Client: My target is the acyl-coenzyme A thioesterase THEM4: MDESKLSDDHFCFACGGRNRQGLRIRFEYPEPGRCRAVWTPEKRFQGWKGILHGGIISTLLDEALAHARGAEGRGAGEAAVTAEMTVRFKKPVQIGIPVVLEGRVVSARGRLIECLSTLRDGEGNELASASGKLVKCS
My starting nanobody is: QVQLVESGGGLVRPGGSLRLSCAASGSSRRFDLMGWYRQAPGKQRELVARIAEGGYTQYADSVKGRFTISRDNAKNAVYLQMNSLKPEDTAVYYCNATLLEPPITRYWGQGTQVTVSS

Backbone model:
């Protein structure tokens, strides 16, 4: 695969607006190096009864790592891929209760970008978090 | 100017019931979360129950099975039915409404006293 030709057709499982069966996360970018989204877990994404599946939590956190560079970091020639990610699960995430997803750039050196992401409840309690290393494709 | 107005507090004997009501005014938006918190003398304010716009609920363990939260999205109102009241439920109860869109904004009522006593 030629990574320099990666493109977004808006069908991403996590943030793609055209993918009606996906998570359809809508990010905003309050400042450089940060992203944020409010998202409500739907029942179809549950693992144990009433609890959001850990794989979906991991997908949310990975997507926030990817969006931390802002919208321009996802364009052609600026794409990056997740090289590694570590997830910590701290508290159950309940279906139907909205959560706040955030991502932040920690460092950028050459092609390596280090990011953090968090999932919090409406009181600011951390439910899960991730750290990750992304590699620019060009 | 969002204002939350609570009602329904009072004095009740152990085993009794009360229904708290809270209506929000000054907002055309539905809140992401509405709920009730309580604070007894000398204690920190704690969550009692909250309800999301979609109707999902969360309860403190100490009130599960005794308290029921509900909301009326058209009226921007939230209610707490409190059954089987115990002396340890005595506290000032505060209505809360929360908008999660950044920045997160939390609105509070002035509080209503609930006293459970012989």
How does it sit?

Consultant: Numbering each chain sequentially, the nanobody's L33, Y56, Q58 and L100 cover a mostly nonpolar target patch around I95 to P98, V38 and V100. Its P102 rests against target E28 and R36. Target E123 takes a hydrogen bond from Y37 and salt bridges from R50 and R106. All structures and outcomes here are computed, not measured in a lab.

Client: How do the nanobody swaps I104Y and R106S affect the predicted favourability of binding?

Consultant: It drops sharply, leaving no reliable pose. Serine cannot keep R106's salt bridge, and tyrosine adds bulk where I104 grazes target V100 and G122. Either could be responsible.

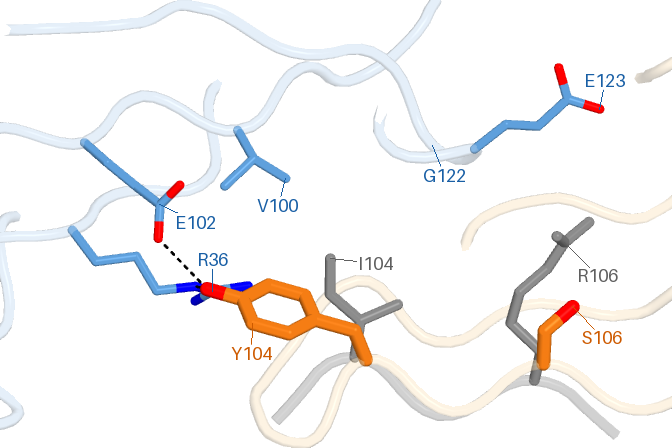
I104Y and R106S near target V100, G122 and E123, with old side chains gray, new ones orange and target residues blue. Only one of the repeated predictions is pictured each time, with dashes for its possible hydrogen bonds; only those that persist from model to model count as bonds in the text.

Client: Is A52Y with P102Q an upgrade?

Consultant: No, a large predicted downgrade, with placement uncertain. Tyrosine may crowd target G96 to P98, which A52 only brushes, while glutamine replaces the rigid proline against E28 and R36.

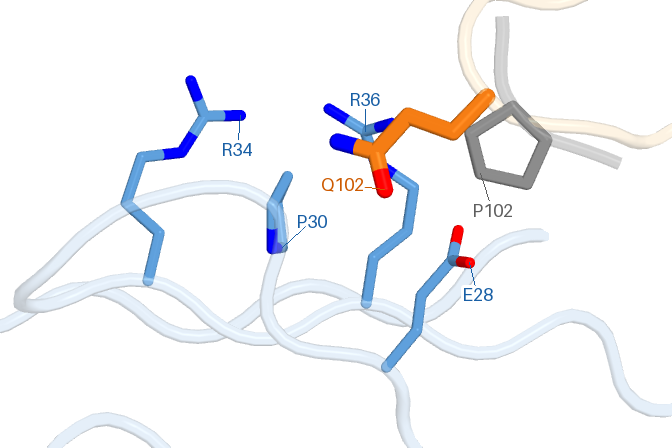
P102Q overlaid on the earlier pose, near target E28 and R36.

Client: Do R50K and Y56R push affinity up or down?

Consultant: Far down in the prediction, without a dependable pose. Lysine keeps the charge facing target E123, but arginine plausibly suits I95 and G96 less well than a flat aromatic ring.

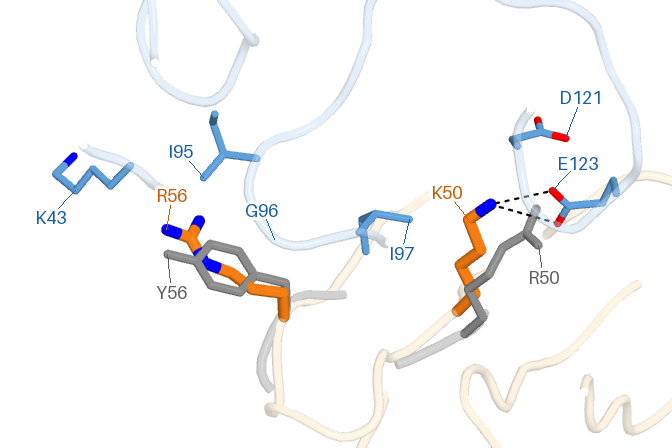
Y56R and R50K near target I95, G96 and E123.

Client: What is the expected outcome of A52R with I104F?

Consultant: Likely much impaired, with no clear placement. Both enlarge residues that lightly touch the target, near P98 and V100 respectively, so crowding is possible.

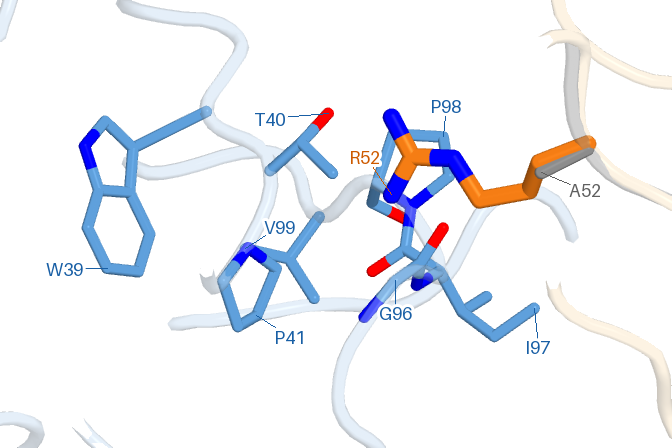
A52R overlaid on the earlier pose, near target G96, I97 and P98.

Client: Does the candidate with T98L, L99R and E101Y hold on as well?

Consultant: No, less well in the model. L98 gains contact with target G122, Y101 settles against V38, and R106 adds a hydrogen bond to G122's backbone. R99, like the leucine, makes no lasting contact. These gains don't explain the decline.

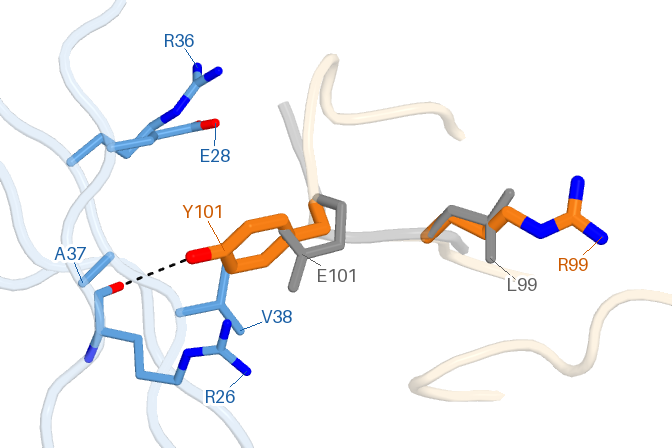
E101Y and L99R near target E28, R36 and V38.

Client: What do T98R and P102Y do to the favourability of binding?

Consultant: Predicted favourability falls steeply, and the pose is unresolved. T98 has no steady contact to lose, but arginine adds bulk and charge, while tyrosine may reshape the CDR3 loop beside target R36.

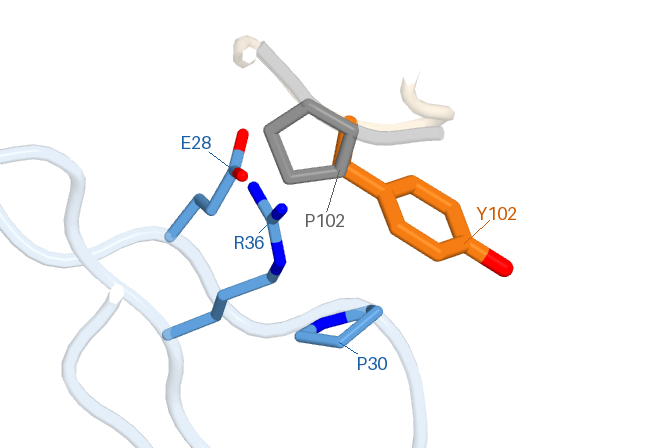
P102Y near target E28, P30 and R36.

Client: Is L100M with R106N an upgrade?

Consultant: No, a predicted sideways move, so the start remains the working design. Methionine covers much the same greasy patch, trading target V100 for V99, and P102 gains V38. N106 gives up the E123 salt bridge, suggesting that bridge is dispensable or compensated here.

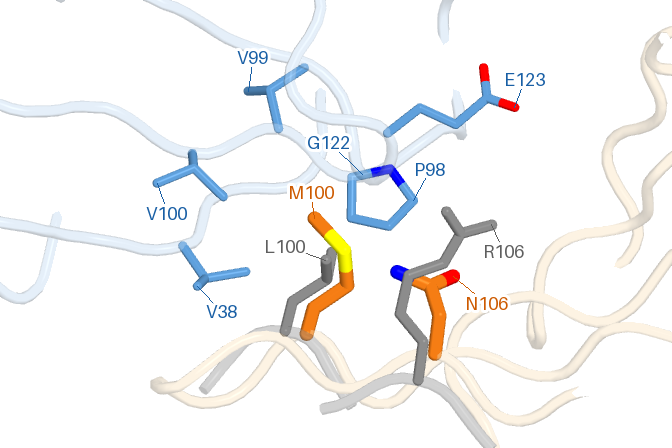
L100M and R106N near target V38, P98, G122 and E123.

Client: Which way do R50L and G54N move affinity?

Consultant: Up, by prediction, and this becomes the working design. Position 50 trades its salt bridge with target E123 for nonpolar contact with I97. N54 hydrogen-bonds to G96's backbone, where glycine made no steady contact. Together these apparently outweigh Q58 losing its hold on target Q94 and I97.

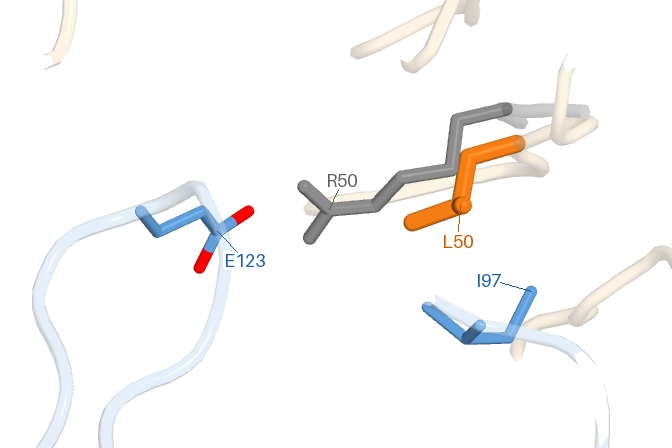
R50L near target I97 and E123.

Client: What should I expect from L33M, Y56F and L100G?

Consultant: Likely much weaker binding, with no trustworthy pose. Glycine removes the side chain covering target V38, P98 and V100. That is my main suspect, though the swaps facing P98 and I95 may contribute.

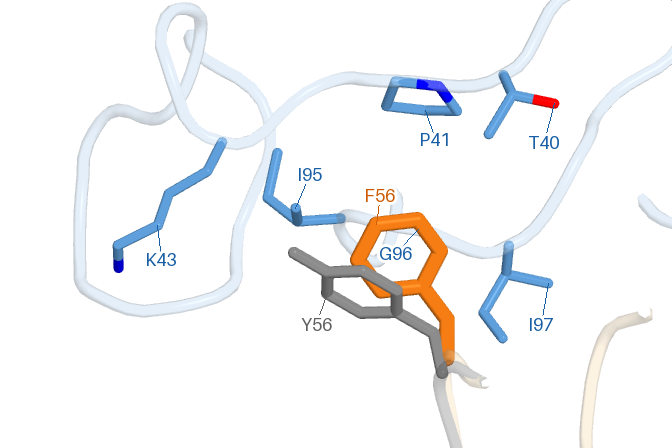
Y56F overlaid on the earlier pose, near target I95 and G96.

Client: Does Q58L with P102Q keep its grip?

Consultant: No, its modelled grip is far weaker and its position unclear. Q58 now only skims target Q94 and I97, whereas P102 lies against E28 and R36. Both candidates containing P102Q fare badly, but neither isolates it.

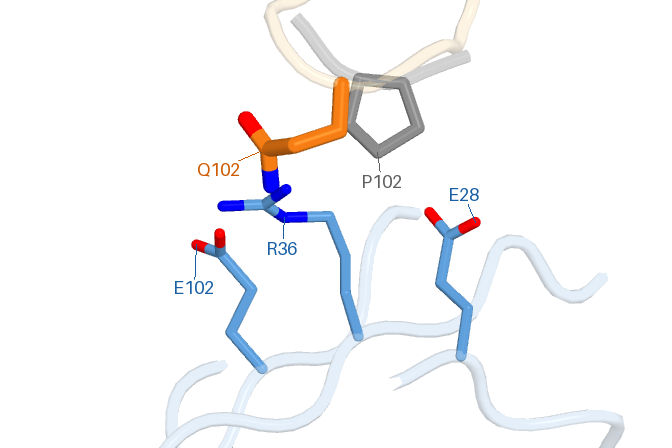
P102Q overlaid on the earlier pose, near target E28 and R36.

Client: How does favourability respond to Y56F with P102G?

Consultant: It rises greatly in the prediction, giving a new working design. F56 keeps tyrosine's contacts with target I95 and G96. G102 replaces proline's packing with a backbone hydrogen bond to R36, and E101 gains contact with V38. The loop may be seating better, though the swaps' contributions aren't separated.

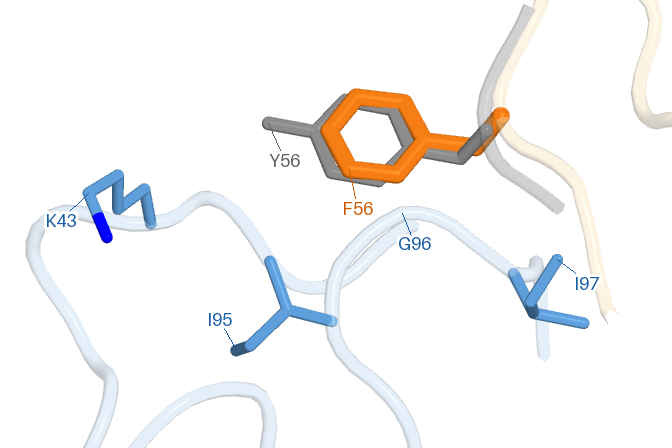
Y56F near target I95, G96 and I97.

Client: Are L100I, G102N and I104D an upgrade?

Consultant: No, a large predicted downgrade, lacking a credible pose. Aspartate puts charge where I104 now packs against target V100 and G122. The other swaps might disturb the backbone hydrogen bonds that L100 and G102 make to R36.

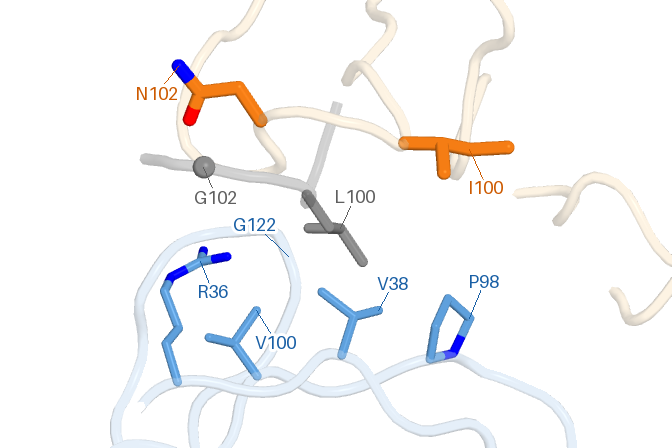
L100I and G102N overlaid on the earlier pose, near target R36, V38 and P98.

Client: Do L33V, F56Y and E101W raise or lower affinity?

Consultant: They lower predicted affinity considerably. Yet V33 still meets target P98, Y56 meets I95 and G96, and W101 meets V38, so the contacts leave this unexplained.

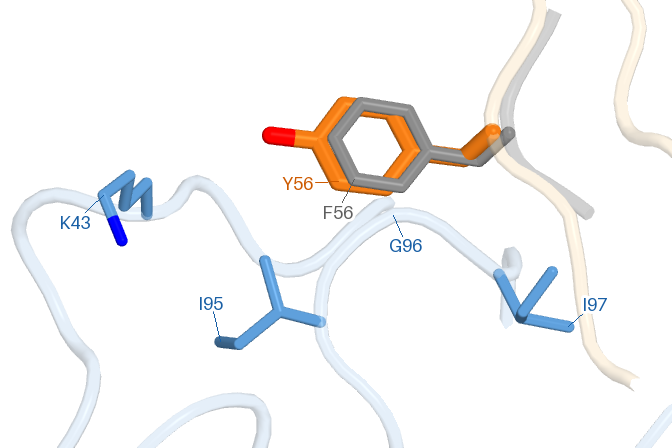
F56Y near target I95, G96 and I97.

Client: What is the outlook for L33W, E101Y and G102E?

Consultant: Likely severely impaired, with no settled pose. Larger rings may fit poorly against target P98 and V38, and glutamate replaces the glycine bonded to R36, bringing negative charge towards E28.

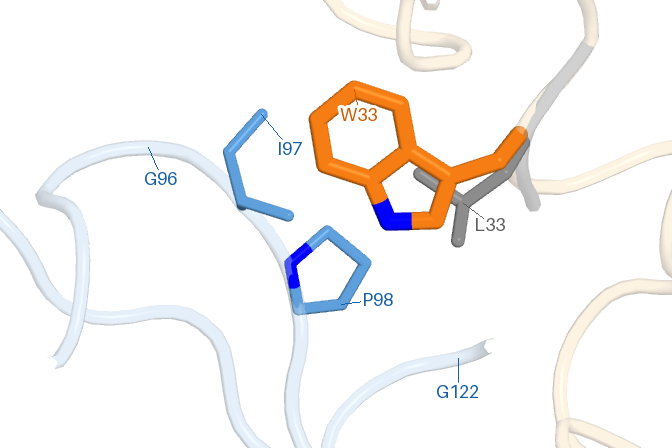
L33W overlaid on the earlier pose, near target P98 and G122.

Client: Does the candidate with F56Y, G102P and P103E hold on as well?

Consultant: Yes, and better in the model, so it becomes the working design. Y56 keeps the ring contacts, and P102 keeps the backbone bond to target R36. Where P103 only grazed R36, E103 forms a salt bridge, despite the target's like-charged E102 nearby. The two reversions leave P103E as the sole difference from the R50L/G54N design, so it earns the predicted gain over that one.

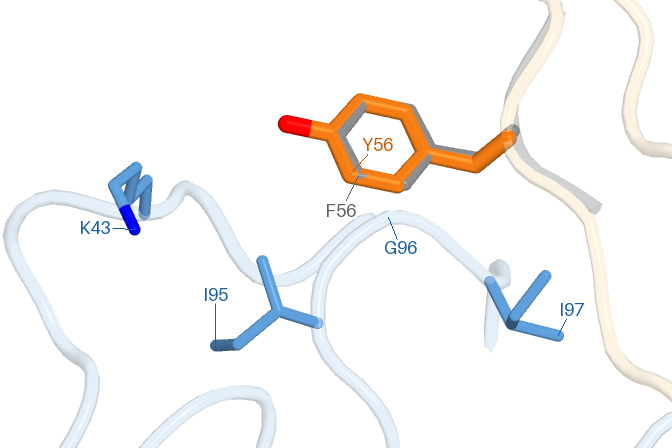
F56Y near target I95, G96 and I97.

Client: How do P102Y and E103S affect favourability?

Consultant: It goes down in the prediction. Y102 leans on target E28 without the backbone bond to R36, serine forfeits the salt bridge, and E101 loses V38. A looser hold on R36 is the likely cause.

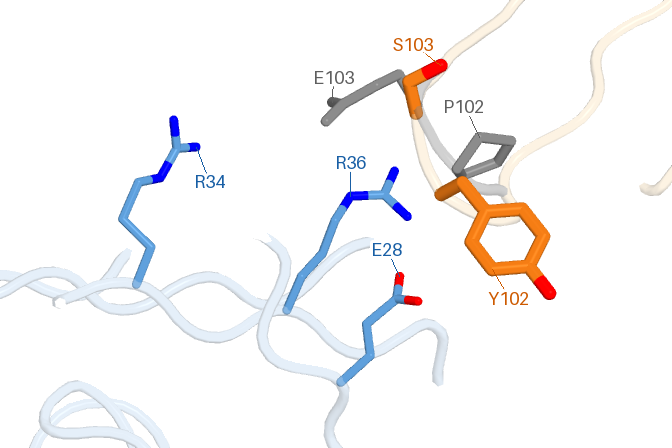
E103S and P102Y near target E28, R34 and R36.

Client: Which design is best overall?

Consultant: The one carrying R50L, G54N and P103E, with a confidently modelled interface and far better predicted binding than the start: QVQLVESGGGLVRPGGSLRLSCAASGSSRRFDLMGWYRQAPGKQRELVALIAENGYTQYADSVKGRFTISRDNAKNAVYLQMNSLKPEDTAVYYCNATLLEPEITRYWGQGTQVTVSS

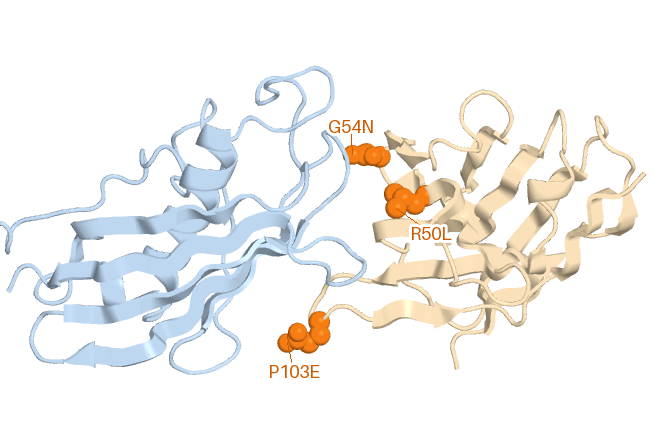
The final complex, with the target pale blue, the nanobody pale orange and side chains differing from the start as orange spheres.

Client: What does this target want from a binder?

Consultant: The predictions favor nonpolar cover for its I95 to P98 stretch, V38 and V100. On the nanobody, that means leucines at 33, 50 and 100, isoleucine at 104, and tyrosine or phenylalanine at 56. Methionine appears tolerable at 100.

They also favor well-placed polar anchors: N54 on target G96's backbone, Y37 on E123, and especially an acid at 103 pairing with R36, supported by backbone bonds from binder positions 100 and 102. Proline or glycine suits 102. Salt bridges to E123 seem optional.

They disfavor bulky residues at binder positions 52 and 102, aromatics at 101 and 104, charge at 56 or 104, and losing the side chain at 100. Those warnings are tentative, since each swap comes bundled with others.